Tuning a nanobody against a recombinase catalytic domain protein

The target was a resolvase/invertase-type recombinase catalytic domain-containing protein from Pseudonocardiaceae.

Target sequence: MSNLKPLAYGYLRLSPEIDDGTVRVIELKVKQHAEALGYEFATYFYEDGSGCFSAWNELLTEVQRADAHHVIVPSLDHLTSHPILRLSLLQRAQEAKVEVHELSDE

Starting nanobody, numbered sequentially along the chain: QVQLQESGGGLVQAGGSLRLSCAASGTNIKYHPGGWYRQAPGKEREFVATIDRNDDTYYADSVKGRFTISRDNAKNTVYLQMNSLKPEDTAVYYCAVIAKLRPVRVYWGQGTQVTVSS

The two are predicted to dock like this:
Amino acid sequence: MSNLKPLAYGYLRLSPEIDDGTVRVIELKVKQHAEALGYEFATYFYEDGSGCFSAWNELLTEVQRADAHHVIVPSLDHLTSHPILRLSLLQRAQEAKVEVHELSDE
Amino acid sequence: QVQLQESGGGLVQAGGSLRLSCAASGTNIKYHPGGWYRQAPGKEREFVATIDRNDDTYYADSVKGRFTISRDNAKNTVYLQMNSLKPEDTAVYYCAVIAKLRPVRVYWGQGTQVTVSS
């Protein structure tokens, strides 16, 4: 028997303004979204504060090591709120064959 | 499939003006920022201007006050008005959009040449 669901990871940026209850709700929505897309949910990576991308870089390393291709964010603001940097980070992810998914489509 | 078509480039004398257009299909630019980038020969592609979903605009320092980004959501088109052009503005200009499809993706146009002569 093989269980060949593609893996998906969550990426959340925790800011001082977000409370623990809101984080728990977002975590559940991220995991449920991955499962609705047909993925097996692996784990969350957490970025602390603005302007930092160490956890993002660790996530990309883990995704490559696991031969995975899917990252769920609550919104692109969790990746970055900087419009110039956002395109650059998404292009790097795309070049690394990493698909970024938001919780809602437009 | 998302497609971006730039137009409006060409040869212009220093001090002149050009208006670039980027017509998008397969995505709705209302919901994602469109932007302009440029690449001169032998240089890395660099940011020029972007407009977000709230119509807030952002510019590279080298073009502030001379270039204006705008969009027409009904025509699904992003514009770059370039005034007071200088020879150092010579480059291939690309538009790019972040398409909110599954998954989120960056799409680029094929580019349009802008040449500014003295």

Every structure and every effect on binding described here came from computation, not experiment.

The first variant put glycine in place of the binder's Arg102, which formed a salt bridge with target Asp105, and tryptophan in place of Arg105, which lay against target Gln94. In silico it looked like an upgrade, and it became the current lead. The bridge was lost, but Trp105 touched target Gln94 and Glu99, and binder Pro103 gained target His101. Glycine's flexibility may have helped this loop, CDR3, settle.

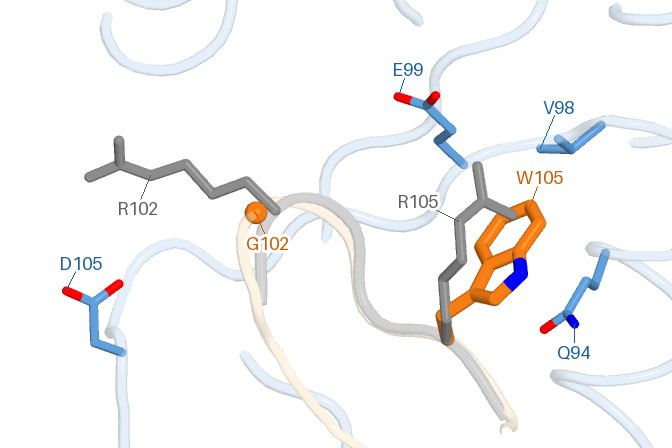
Glycine at 102 and tryptophan at 105 near target Gln94, Glu99 and Asp105, with old side chains gray, new ones orange and target residues blue. In every panel, a dashed line is a polar contact in that particular model; a bond that most other predictions lack is treated as absent in the text.

Next came tryptophan in place of Tyr31, which had no steady partner, and tyrosine in place of Thr50, which grazed target Ile84. The prediction was that binding would be compromised. Trp31 found no partner either, while Tyr50 met target Pro83. The nanobody shifted, trading several CDR3 contacts for others, perhaps to accommodate the larger ring.

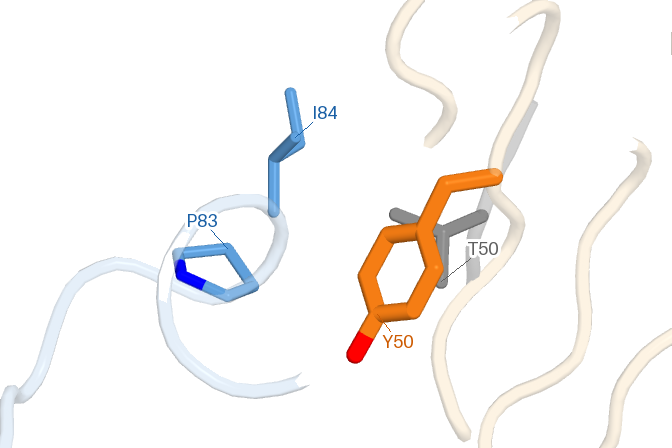
Tyrosine at 50 beside target Pro83 and Ile84.

Histidine in place of Arg53, which made no lasting contact, came with arginine in place of Trp105, which touched target Gln94 and Glu99. Set against the current lead, this was a stronger predicted binder, and both changes were kept. His53 stayed free, while the restored Arg105 held target Gln94 and formed a salt bridge with Glu99. Charge pairing plausibly helped, which hinted that the earlier gain owed more to glycine than to tryptophan.

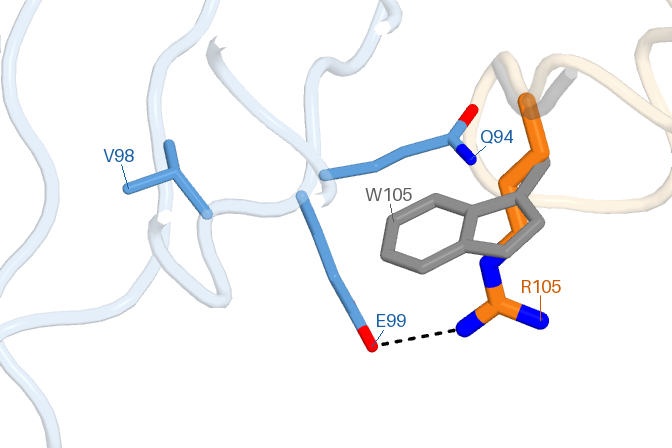
Arginine at 105 near target Gln94 and Glu99.

Glutamine went in place of Ile98, which nestled against target Arg86, Leu87 and Leu90, and histidine in place of Arg105, the partner of target Gln94 and Glu99. Computed binding fell sharply, and no reliable complex emerged. A polar amide among leucines and a lost positive charge could both have hurt.

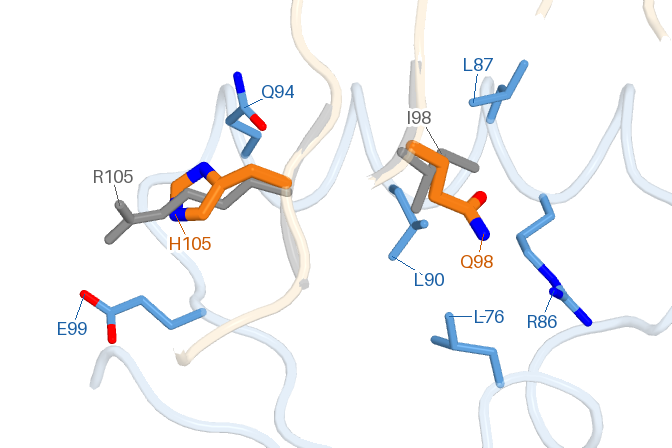
Glutamine at 98 and histidine at 105 with target Arg86, Leu87, Leu90, Gln94 and Glu99.

Another variant had glycine in place of Ala96, which brushed target Leu87, and leucine in place of Pro103, which rested on target Glu99 and His101. Binding was expected to be far poorer. The nanobody could not be placed confidently, possibly because both changes loosened the CDR3 backbone.

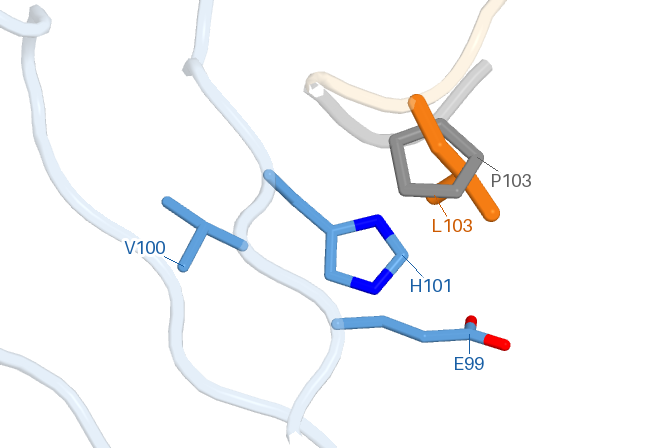
Leucine at 103 by target Glu99, Val100 and His101.

Phenylalanine in place of Thr50, which skimmed target Pro83 and Ile84, accompanied isoleucine in place of Val106, which touched target Leu87, Leu90 and Gln91 and hydrogen-bonded through its backbone to Gln94. Modelled binding was judged far worse, with no dependable structure. Either larger side chain may have crowded the target helix.

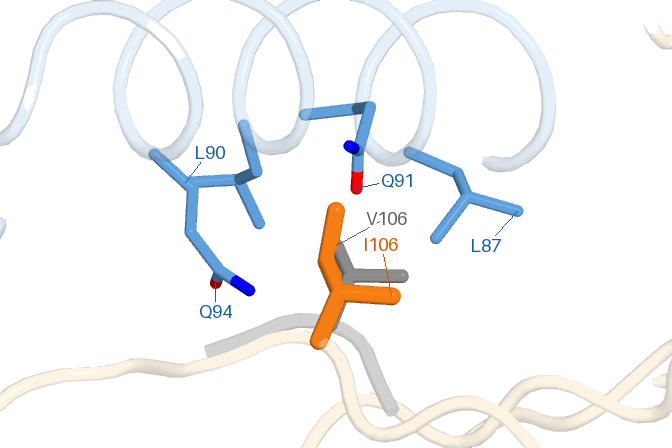
Isoleucine at 106 among target Leu87, Leu90, Gln91 and Gln94.

Proline in place of Ile98 and glutamate in place of Val106 altered two residues that covered target Leu87 and Leu90. In silico this looked like a severe downgrade, and the docking was uncertain. Proline could have distorted the backbone, and burying a charge against leucines is usually costly.

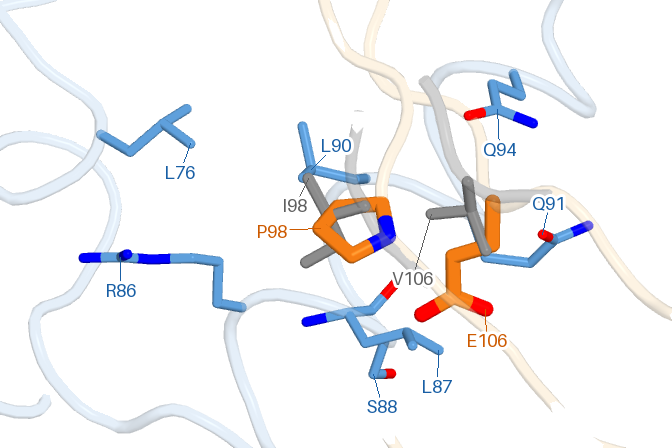
Proline at 98 and glutamate at 106, laid onto the earlier design's pose, near target Leu87 and Leu90.

Tryptophan was tried in place of Ile98, on the target helix, with leucine in place of Pro103, on the target strand at Glu99 and His101. Binding was predicted to be badly compromised, and no clear arrangement appeared. Both replacements were hydrophobic, so shape probably mattered as well as oiliness.

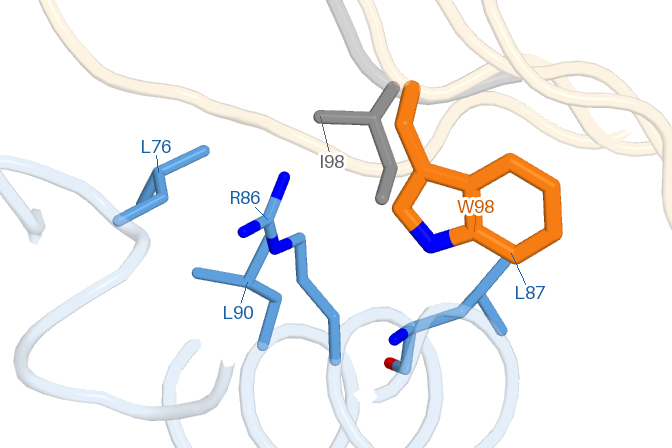
Tryptophan at 98, laid onto the earlier design's pose, near target Arg86, Leu87 and Leu90.

Glycine in place of Tyr58, which covered target Pro83 and Ile84, was paired with arginine in place of Lys100, which formed a salt bridge with target Glu102. This was a much weaker predicted binder than the current lead, without a trustworthy pose. Arginine kept the charge, making the missing ring the likelier cause, though neither change was tested alone.

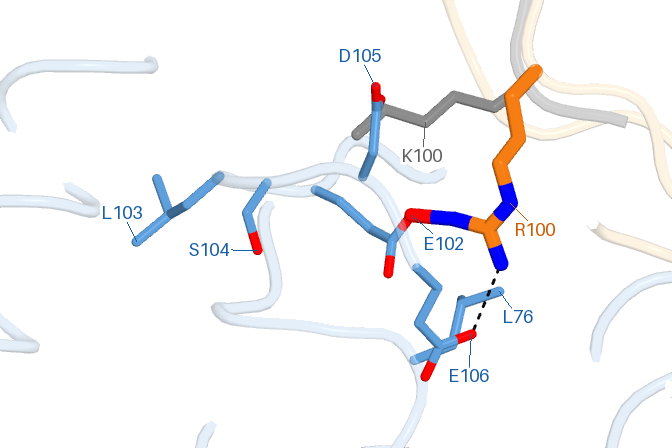
Arginine at 100 near target Glu102 and Asp105.

Tyrosine then went in place of Ile98, beside target Leu87 and Leu90, and threonine in place of Arg105, bridged to target Glu99. Computed binding dropped steeply, leaving the contacts unresolved. The ring may have been too bulky, and threonine could offer no countercharge.

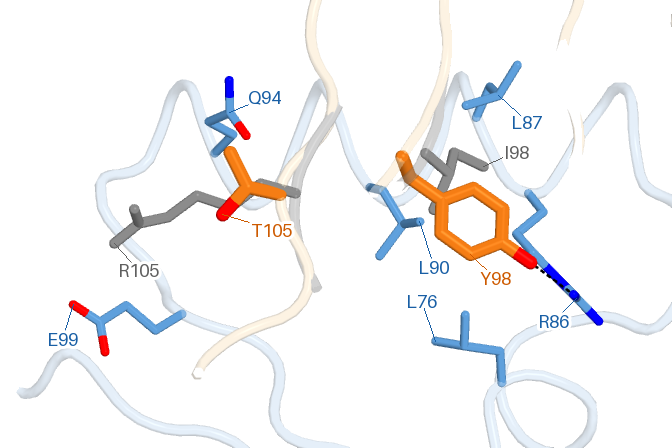
Tyrosine at 98 and threonine at 105 with target Leu87, Leu90, Gln94 and Glu99.

Tryptophan in place of Tyr58, over target Pro83 and Ile84, came with proline in place of Val106, whose backbone bonded to target Gln94. Much poorer binding was expected. Trp58 retained only target Pro83. Pro106 kept its packing but lost the hydrogen bond, plausibly because proline has no backbone NH, and neighbouring Arg105 let go of target Gln94 and Glu99.

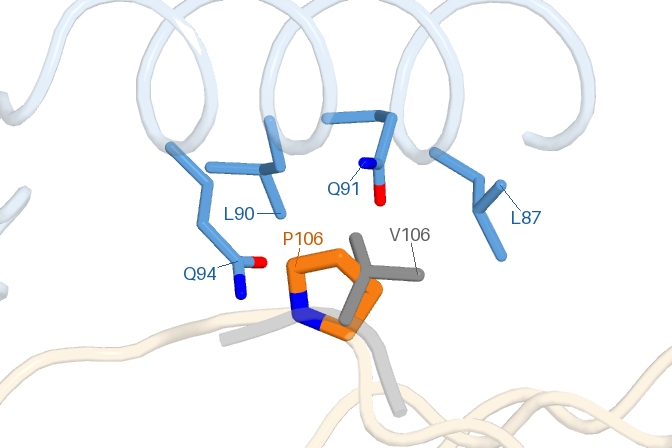
Proline at 106 among target Leu87, Leu90, Gln91 and Gln94.

Phenylalanine went in place of Val104, which touched target Leu76 and Leu90 and paired backbones with target Val100, and alanine in place of Arg105, the partner of target Gln94 and Glu99. Modelled binding was judged much worse. Phe104 kept valine's contacts and added target Glu102, whereas Ala105 scarcely reached Gln94 and made no salt bridge. That pointed toward the trimmed arginine without proving it.

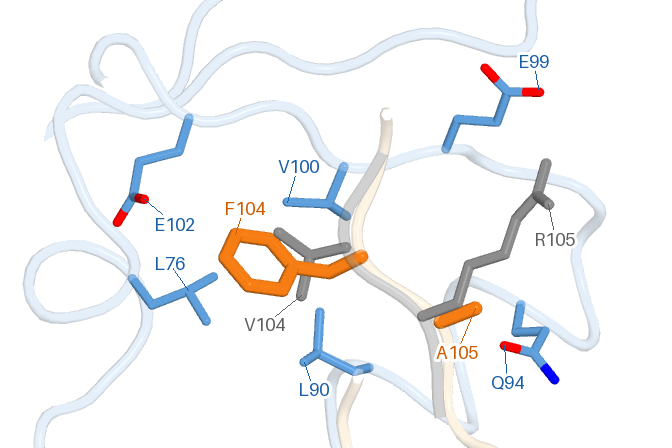
Phenylalanine at 104 and alanine at 105 with target Leu76, Gln94, Glu99 and Glu102.

Aspartate in place of Tyr58, against target Pro83 and Ile84, joined isoleucine in place of Pro103, against target Glu99 and His101. In silico this looked like a major downgrade, with no settled pose. A charge probably suited the nonpolar patch poorly, and the loop may have missed proline's rigidity.

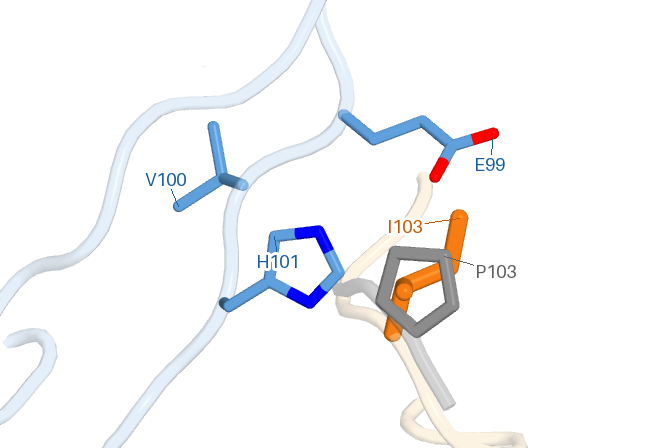
Isoleucine at 103 by target Glu99, Val100 and His101.

Histidine in place of Lys30 and glutamine in place of Pro33 changed two CDR1 residues without steady target contacts. Binding was predicted to improve, and this became the current lead. His30 stayed free, but Gln33 lay against target Pro83 and hydrogen-bonded to its backbone and to Arg86. Binder His32 now met target Leu76 and Arg86, and binder Thr50 closed on Pro83, although binder Val104 left target Leu90. Recruiting CDR1 likely explained the gain.

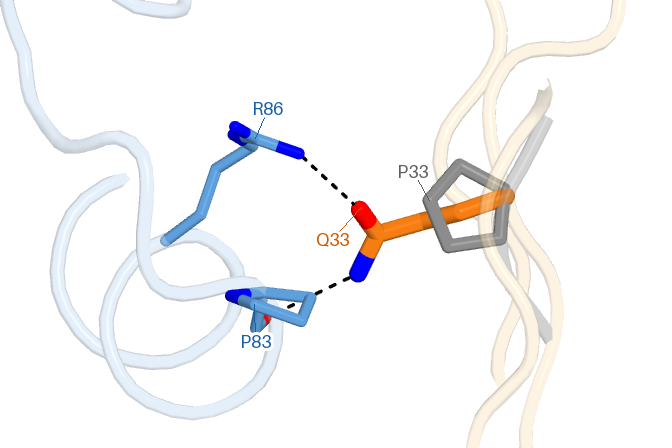
Glutamine at 33 beside target Pro83 and Arg86.

Arginine was put in place of Gln33, bonded to target Pro83 and Arg86, and proline in place of Arg105, which now touched only target Gln94. This was a far weaker predicted binder than the current lead, with no convincing placement. Arginine may have been repelled by target Arg86, and proline may have bent CDR3.

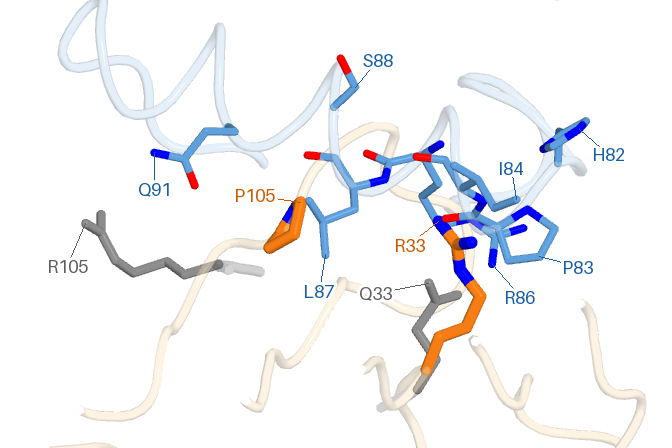
Arginine at 33 and proline at 105, laid onto the earlier design's pose, with target Pro83, Arg86 and Leu87.

Serine in place of Thr50 and glycine in place of Tyr58 shortened two side chains touching target Pro83. Computed binding went down sharply, and the complex was ill defined. Too little surface probably remained to cradle that proline.

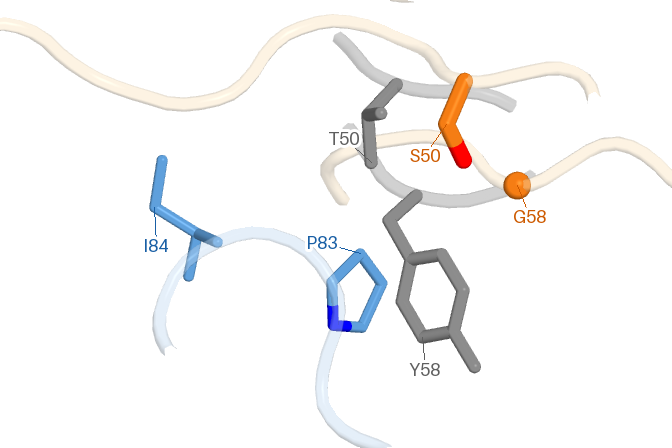
Serine at 50 and glycine at 58 near target Pro83 and Ile84.

Asparagine in place of Thr50, on target Pro83, accompanied leucine in place of Val104, which touched target Leu76 and bonded to Val100. Binding was expected to be poorer. Leu104 kept both contacts and added target Glu102, and packing grew around target Leu87 and Gln91. However, Asn50 only grazed Pro83 and binder Arg105 lost target Gln94, losses that apparently outweighed the gains.

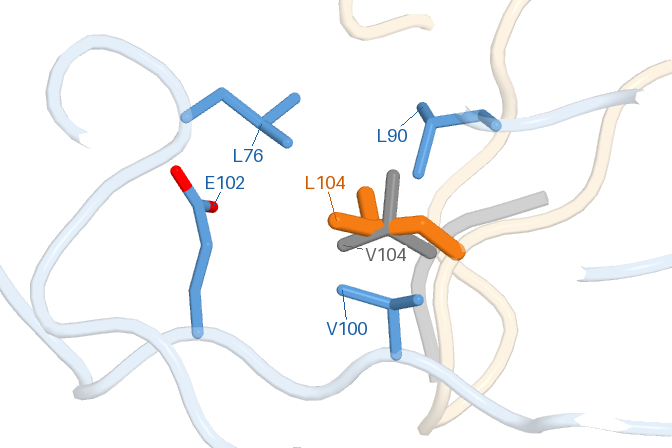
Leucine at 104 with target Leu76, Val100 and Glu102.

Leucine went in place of Thr50, next to target Pro83, and histidine in place of Ile98, against target Arg86, Leu87 and Leu90. Modelled binding was judged far worse, and no firm pose resulted. A polar ring was plausibly a poor substitute for isoleucine, though leucine may have contributed.

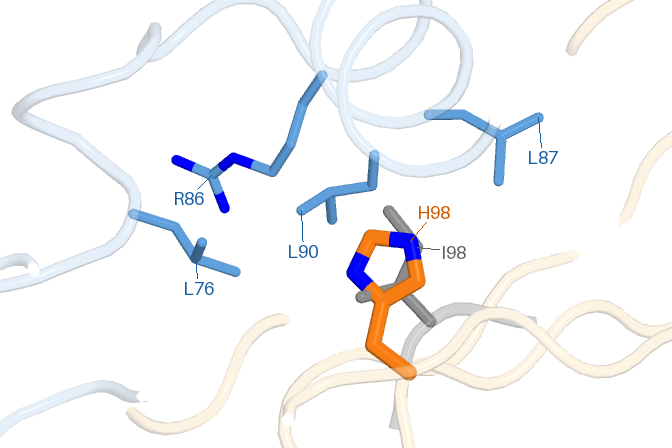
Histidine at 98 near target Arg86, Leu87 and Leu90.

Lysine in place of Ala96, just touching target Leu87, came with arginine in place of Lys100, paired with target Glu102. In silico it looked like a large downgrade, with no reliable contacts to inspect. A long, charged side chain beside the leucine was one suspect, but arginine at 100 had also appeared in an earlier losing pair.

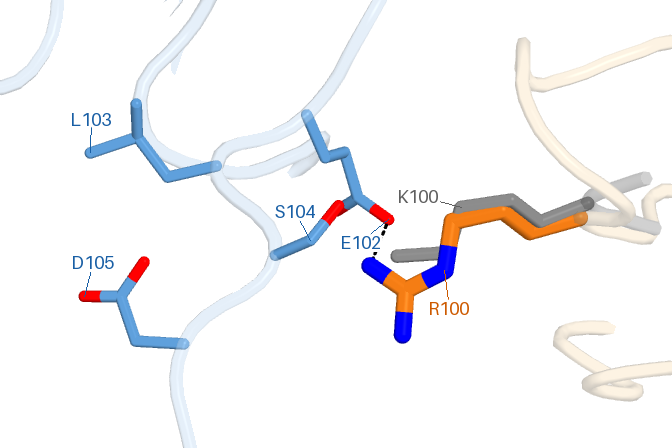
Arginine at 100 beside target Glu102, Ser104 and Asp105.

The best design overall carried His30, Gln33, His53 and Gly102. Its predicted binding was far better than the starting nanobody's, and its interface was modelled with confidence.

Final sequence: QVQLQESGGGLVQAGGSLRLSCAASGTNIHYHQGGWYRQAPGKEREFVATIDHNDDTYYADSVKGRFTISRDNAKNTVYLQMNSLKPEDTAVYYCAVIAKLGPVRVYWGQGTQVTVSS

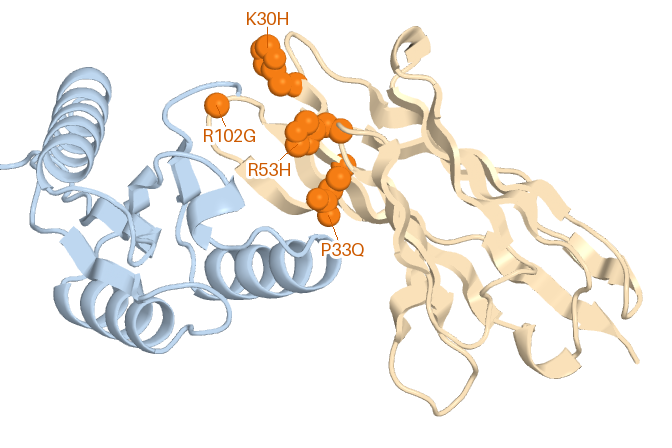
The whole final complex, with the target pale blue, the binder pale orange and side chains that differ from the start as orange spheres.

The predictions favored a binder that covered the target helix with closely fitted nonpolar side chains: Ile98 and Val106 on target Leu87 and Leu90, framework Tyr37 and Trp108 on Leu87, Phe47 on Ile84, and Thr50 and Tyr58 on Pro83. They also favored a neutral hydrogen-bonding residue at binder position 33, reaching target Pro83 and Arg86 with His32 packed alongside. Along the target strand, the preferred CDR3 had Lys100 paired with target Glu102, a flexible Gly102 before a rigid Pro103, and Val104 bonded backbone to backbone with target Val100. Arg105 and the backbone of Val106 held target Gln94.

Because changes came in pairs, individual blame remained an inference. Still, the predictions went against every variant that replaced binder Thr50, Tyr58, Ala96, Ile98, Lys100, Pro103, Val104 or Val106. They favored keeping extra bulk, charge and new prolines out of that core, and seeking gains at its edges.